Designing a minibinder for a Carnobacteriaceae thioredoxin-like fold domain-containing protein

Target sequence, possibly one domain of the full protein: MDISKIKASEVGTTFGIKIGEDKAPVKVIEFINLRCPYCRKWHDLSKDVLAKYVADGKIQRIVKHFDKEKPSLQKGNVAHHHIDYSDQQKAVTTIDYLYDHQDDWGDLENTEVANYVEKTLGLADQPNEKEIKGIIAEAEAANIFFVPTVIIGEHIFDEHSTTAELTELIEAELAK

Starting binder, 70 residues: NAVERWLARLKRYEPDDEDDLEEQQEKALFLVRNDPGLSAAEKAEVEALIRAFFERKRAEFEERLRERSQ

The two are predicted to dock like this:
């Protein structure tokens, strides 16, 4: 298997937090980890642009919280296990908060990350095993190893994009 | 052109002492290999530019370490 190439056929919309209408013509698929500082950079650069397109019914975001083995990213895994996949607005608010306060919890030990999320945000460790394992299996099958990895159509990019580049890509996809 | 777009993207890389330069290099190479807007020749050219960029960054990091040890 050529692991240097993403297998686009393995990337789907089954798993992840869905923000926007299923009917939206363009899907923005985001493999991220909440502890990754580069994922925070992606979140900050993209959130306002993407929110506008979501509100206009033009895109749907599929945000895939990708549990990683790297010790620093395991802090994000702990946070991912507290996200309520059944409440889109609460999930978005939680994600915003965790990125904005990443420095407060990102270097804590794993059990202290759990305590932080539970006490600060009132969130419980939630049964989302299907989502967690589904995203890991999907990433592995698709040869996706890095976060953030953002997929729009056939284009793959990360936090080094600009808002202008992101807008240009979305408009190009909408014009197809 | 697409190579120049990649050069501009590389200039936006600002790694600091906490960054894993090897991991950042591997991710950049991964993205280039999967960029549908680049021909095979362009991919090879951008990969070489990425390797040279991170070689320079590693040398800069080593220089900072020497300065701190003085």
């Amino acid at each position: 298997m050529d692991i240097s190439k993403i297998k686009a056929s393995e990337v789907g919309t089954t798993f992840g937090i869905k923000i926007g209408e299923d009917k939206a013509p363009v899907k923005v698929i985001e493999f991220i980890n909440l502890r990754c500082p580069y994922c925070r950079k992606w979140h900050d650069l993209s959130k306002d642009v993407l929110a506008k397109y979501v509100a206009d019914g033009k895109i749907q975001r599929i945000v895939k919280h990708f549990d990683k083995e790297k010790p620093s990213l395991q802090k994000g895994n702990v946070a991912h296990h507290h996200i309520d996949y059944s409440d889109q607005q609460k999930a978005v608010t939680t994600i915003d908060y965790l990125y904005d306060h990443q420095d407060d919890w990102g270097d804590l030990e794993n059990t202290e990350v759990a305590n932080y999320v539970e006490k600060t945000l009132g969130l419980a460790d939630q049964p989302n095993e299907k989502e967690i394992k589904g995203i890991i299996a999907e990433a592995e099958a698709a040869n996706i190893f890095f976060v953030p990895t953002v997929i729009i159509g056939e284009h793959i990019f990360d936090e080094h994009s600009t808002t202008a580049e992101l807008t240009e890509l979305i408009e190009a996809e909408l014009a197809k | 052109n697409a190579v120049e777009r990649w050069l501009a993207r590389l200039k936006r890389y600002e790694p600091d002492d906490e960054d894993d330069l090897e991991e950042q290099q591997e991710k950049a190479l991964f993205l280039v290999r999967n960029d549908p807007g680049l021909s095979a020749a362009e991919k090879a050219e951008v990969e070489a530019l990425i390797r040279a960029f991170f070689e320079r960054k590693r040398a800069e990091f080593e220089e900072r370490l020497r300065e701190r040890s003085q």

The site consists mostly of target loops and a strand. The binder's second helix lies against the target's hydrophobic I6, F146, I156 and F157, beside the acidic D158 and E159, and also reaches target Y38 and K70. Its first helix and the following loop meet the region around target H160. All structures and outcomes here are computed rather than measured, with changes in binding reflecting how a structure prediction model rates each variant's interface.

Q: What does K27R, in the binder's second helix, do?

A: It is predicted to boost binding and becomes the current lead. Arginine keeps lysine's salt bridges to target D158 and E159 and its contact with F146, and adds packing against target Y38. Its broad, flat guanidinium group probably suits a spot that is both acidic and aromatic.

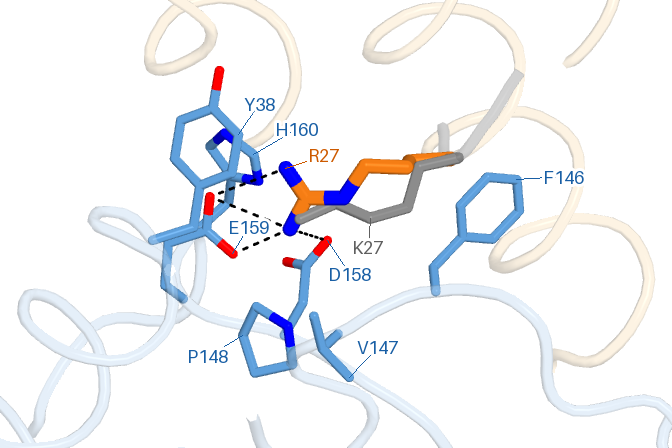
K27R is shown near target Y38, F146, D158 and E159, with the old side chain gray, the new one orange and target residues blue. In every panel, a dashed line is a polar contact in that particular model; the text follows the consensus of the predictions, so the two can differ.

Q: How does E26Q+R33G, in the same helix, fare?

A: It is predicted to be tolerated, without gain, so the lead stays. Q26 rests on target F146 as glutamate did, and G33 retains the backbone hydrogen bond to target K5. Neither contact appears to need the original charge.

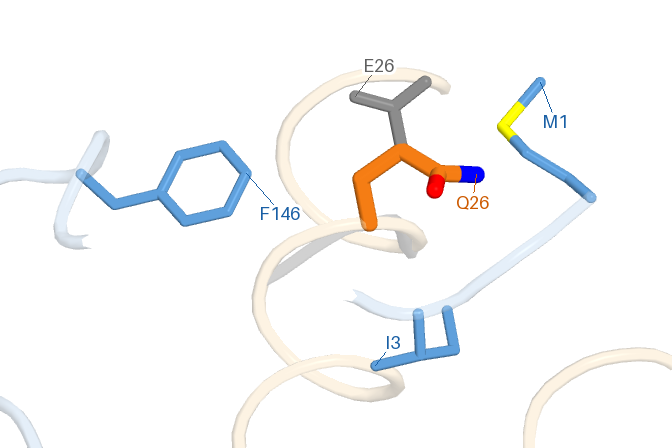
E26Q is shown with target M1, I3 and F146.

Q: What follows from L31W+P36Y, in the second helix and the loop after it?

A: Predicted affinity decreases sharply. In the lead, L31 nestles against target I156, F157 and D158, while P36 touches target E154 and H155. The variant cannot be placed reliably. Tryptophan may be too bulky at 31, but either swap could be responsible.

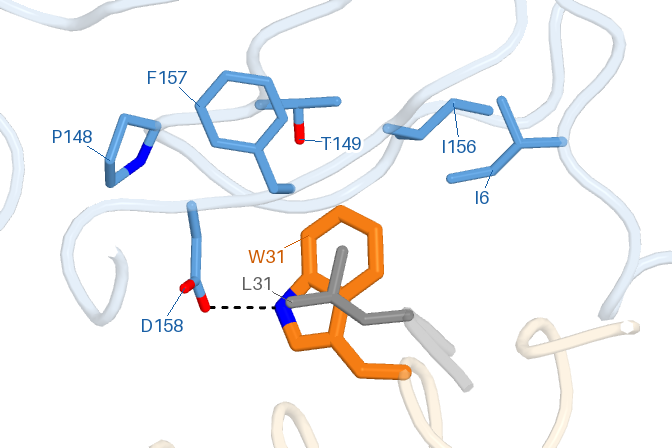
L31W is shown with target I6, I156, F157 and D158.

Q: What about R12Y+L31P, in the first and second helices?

A: This variant scores far below the lead, and its position on the target is uncertain. R12 had formed a salt bridge with target E165, touched T162 and hydrogen-bonded to the H160 backbone. Tyrosine lacks that charge, and proline may distort the helix where L31 packed, but their effects cannot be separated.

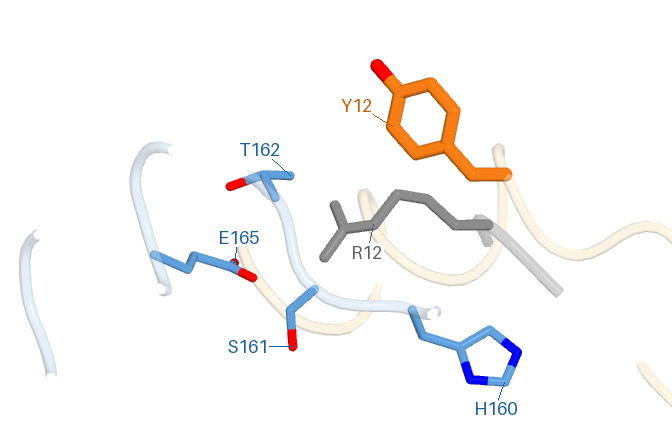
R12Y is shown with target H160, T162 and E165.

Q: How does R27L+F30G, in the second helix, compare with the lead?

A: It is predicted to bind much more weakly, and no dependable complex emerges. Leucine cannot make R27's salt bridges to target D158 and E159. Glycine removes the side chain that covered target I6 and F146 and may loosen the helix. Either loss could matter.

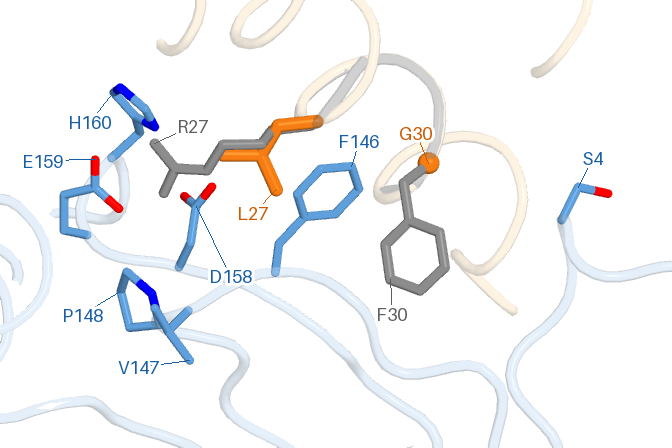
R27L+F30G is overlaid on the earlier design's pose near target F146, D158 and E159.

Q: What is the effect of R12N+D20I, in the first and second helices?

A: The pair is predicted to be very damaging. N12 still bonds to the target H160 backbone but loses the E165 salt bridge and T162 contact. Binder D20 hydrogen-bonds to target Y38 in the lead, whereas I20 only grazes it, and binder R27 loses that ring too. New contacts, including a salt bridge from binder R9 to target E165, apparently fail to compensate.

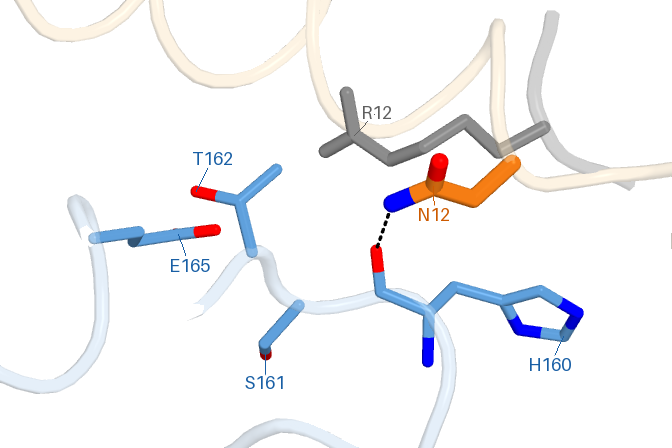
R12N is shown with target H160, T162 and E165.

Q: What happens with N34V, late in the second helix?

A: Predicted affinity is about the same, and the lead stays. Valine keeps contact with target I156 but gives up asparagine's hydrogen bonds to the target S4 and I6 backbone. Those bonds seem dispensable, though a new one between binder Y13 and target H160 may offset their loss.

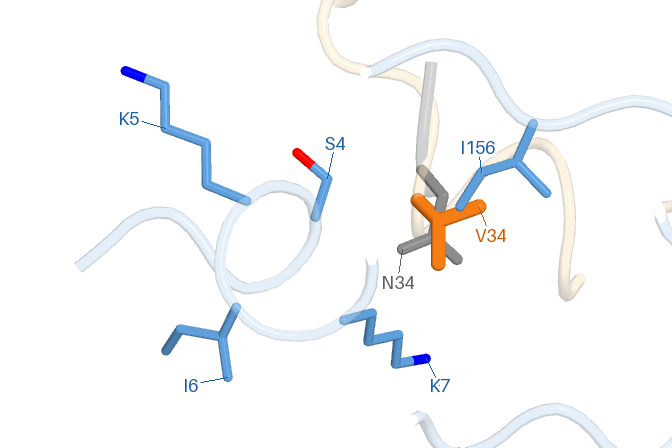
N34V is shown with target S4, K5, I6 and I156.

Q: What does Y13L, in the loop after the first helix, do?

A: It is predicted to diminish binding greatly. Y13 lies against target H160, and with leucine the binder finds no convincing placement. This lone swap suggests that tyrosine's ring or hydroxyl supplies something hydrophobicity alone does not.

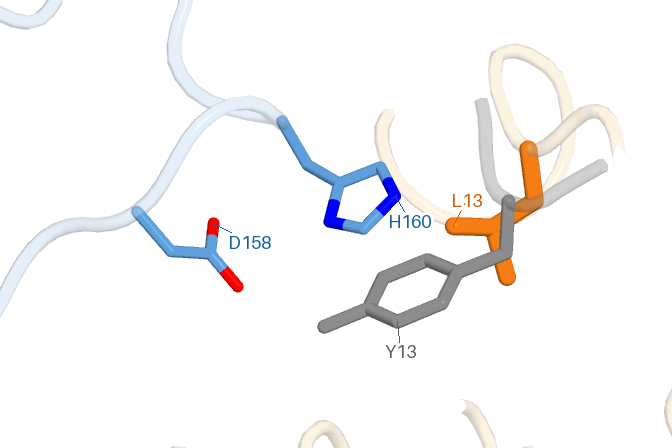
Y13L is shown with target D158 and H160.

Q: How does R33L+N34W, at the end of the second helix, fare?

A: It scores below the lead. L33 loses the backbone hydrogen bond to target K5. W34 trades asparagine's hydrogen bonds for packing against target K7, A8 and A142, while keeping I156. Since N34V also lacked those bonds, tryptophan's bulk or the leucine at 33 is a likelier cause.

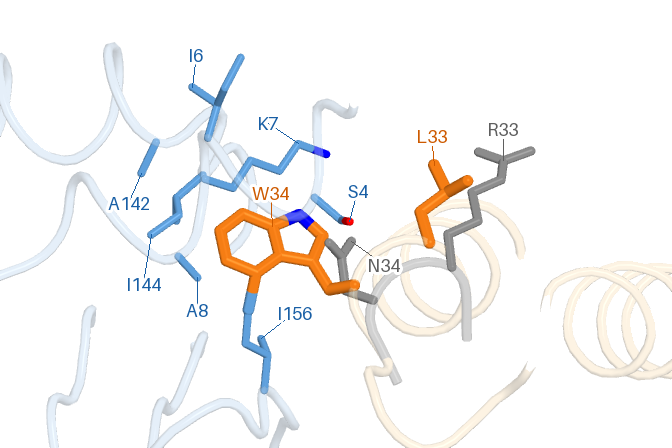
R33L+N34W is shown with target K7, A8, A142 and I156.

Q: What follows from R27M+N34E, both in the second helix?

A: Predicted affinity decreases steeply, leaving no trustworthy pose. Methionine cannot form salt bridges with target D158 and E159, and glutamate brings a charge to where N34 bonded to the target backbone. This fits a need for positive charge at 27, although neither variant that removes it does so in isolation.

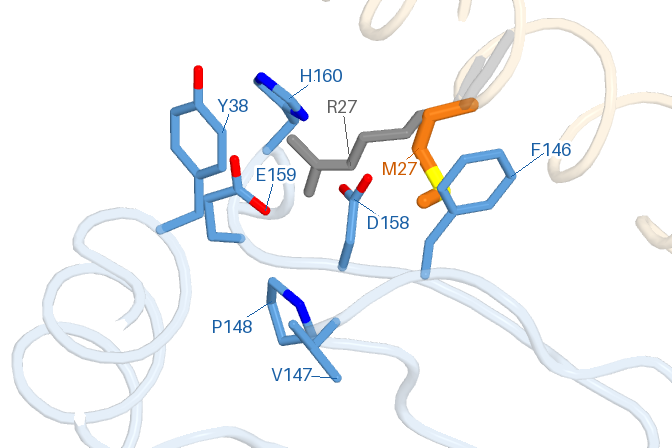
R27M is overlaid on the earlier design's pose near target Y38, F146, D158 and E159.

Q: What about P36I+E63R, in the second loop and third helix?

A: This variant is predicted to bind more tightly and becomes the current lead. I36 meets target E154 and H155, as proline did, and position 63 makes no lasting target contact before or after. The contacts do not explain the gain or show which swap supplies it.

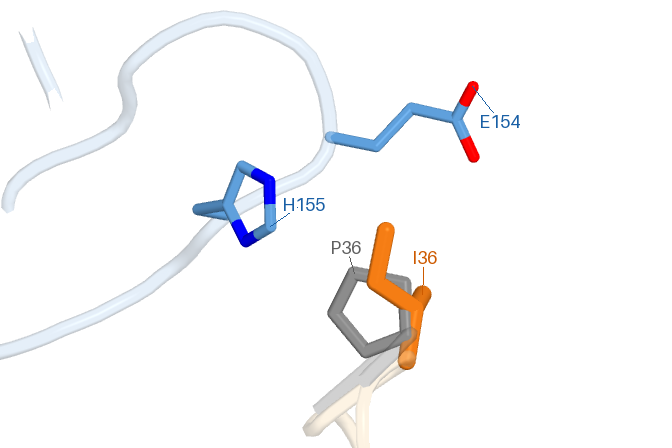
P36I is shown with target E154 and H155.

Q: What is the effect of D19E, early in the second helix?

A: It scores about level with the lead and is not kept. D19 hydrogen-bonds to target Y38, while the longer glutamate only brushes target K70. Binder E23 now lies against target Y38, which may make up the difference.

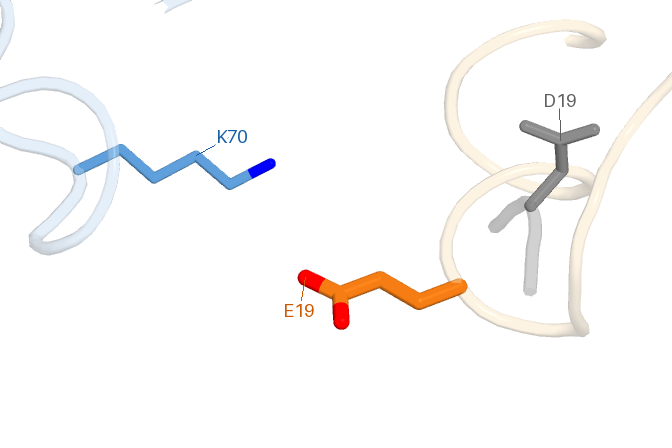
D19E is shown near target K70, with the old binder overlaid on the new pose.

Q: How does F30V+G37D, in the second helix and the following loop, compare?

A: Predicted affinity increases, making this the current lead. The smaller valine still touches target I6 and F146, and D37 makes a glancing contact with target H155. Binder E23 gains packing against target F146, and binder Q24 a hydrogen bond to target H160. Less bulk at 30 may let the helix settle better, but neither swap is tested alone.

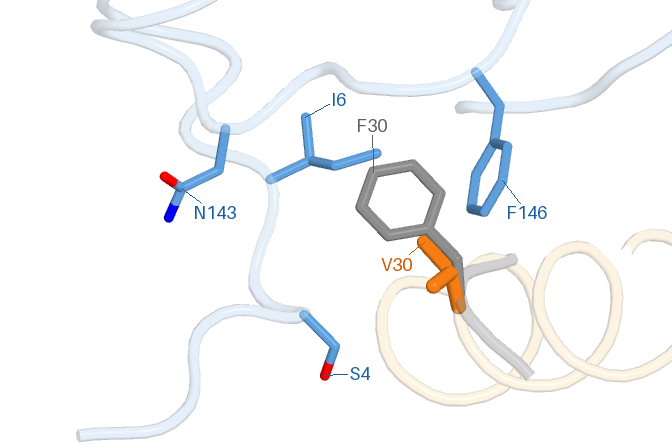
F30V is shown with target S4, I6, N143 and F146.

Q: What does N1G, at the binder's amino terminus, do?

A: Predicted binding is essentially unchanged, and the lead stays. Neither residue keeps any steady contact with the target, which probably explains the indifference.

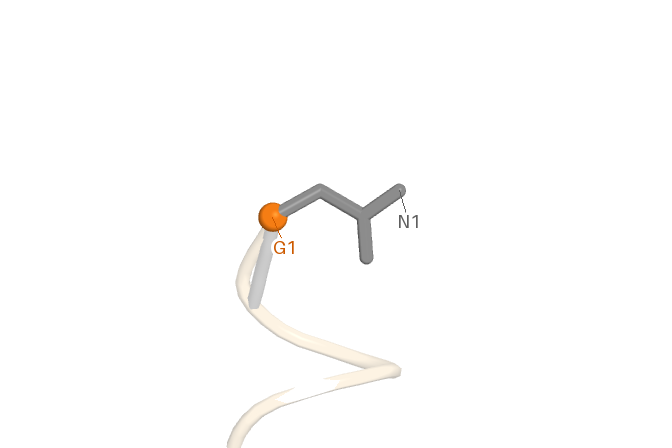
N1G is shown with no target residue near enough to draw.

Q: What happens with R9Y, in the first helix?

A: It is predicted to bind more weakly. Tyrosine keeps arginine's contact with target H160 and adds a hydrogen bond to D158. However, binder Q24 loses its bond to target H160, and binder D19 replaces D20 at target Y38 while pairing with K70. These shifts, or the loss of positive charge near an acidic surface, may outweigh the new bonds.

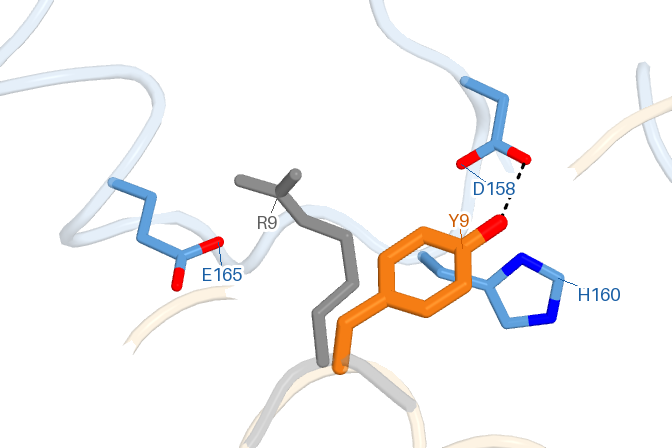
R9Y is shown with target D158, H160 and E165.

Q: What about R9Y+E23D, which adds a swap in the second helix?

A: It also scores below the lead. Y9 now hydrogen-bonds to target D158 and H160, but binder Q24 again loses its bond. The shorter D23 gives up the salt bridge to target K70 and scarcely reaches F146. Since R9Y alone is predicted to be damaging, the share of E23D is unclear.

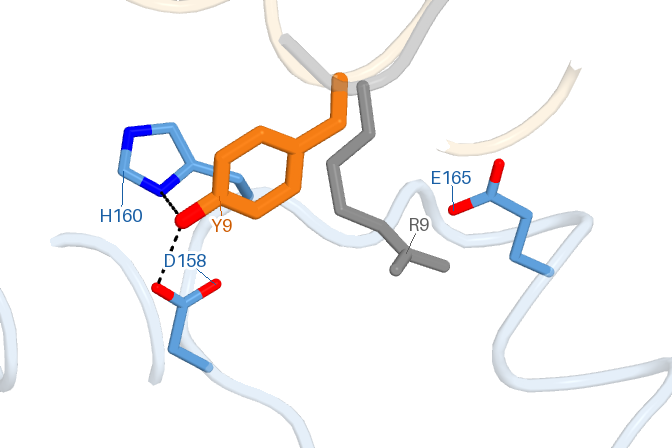
R9Y is shown in this variant with target D158, H160 and E165.

The best design overall carries K27R+F30V+P36I+G37D+E63R. It is predicted to bind far more tightly than the start, with a confidently modelled interface.

Final sequence: NAVERWLARLKRYEPDDEDDLEEQQERALVLVRNDIDLSAAEKAEVEALIRAFFERKRAEFERRLRERSQ

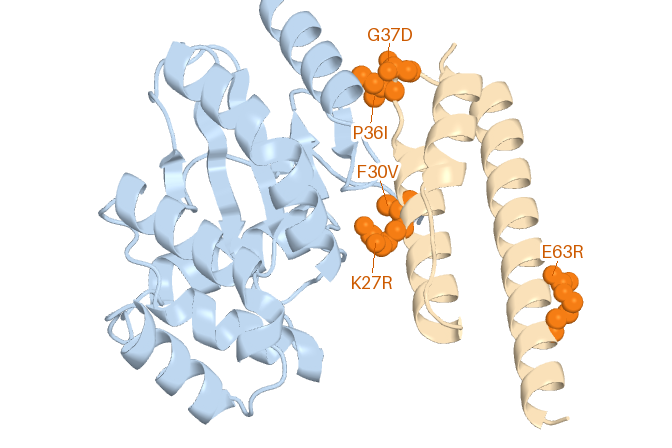
The final complex is shown with the target pale blue, the binder pale orange and side chains that differ from the start as orange spheres.

Against this target, the predictions favor arginine at binder position 27, pairing with target D158 and E159 while lying against Y38 and F146. Around target H160, they favor keeping binder R9, Y13 and R12, the last of which also reaches target E165. Modest hydrophobic side chains, binder V30, L31 and I36, cover target I6, F146 and the stretch from E154 to D158. Binder D20, E23 and Q24 add polar contacts to target Y38, K70 and H160, respectively. Of these preferences, only those at 9, 13 and 27 rest on single swaps.

Binder positions 1, 19, 26, 33 and 34 each accept at least one substitution. The predictions argue against tyrosine at 9 and leucine at 13. Less certainly, because the swaps came in pairs, they also argue against removing the charge at 12, 20 or 27, and against glycine at 30, proline at 31 and tryptophan at 31 or 34.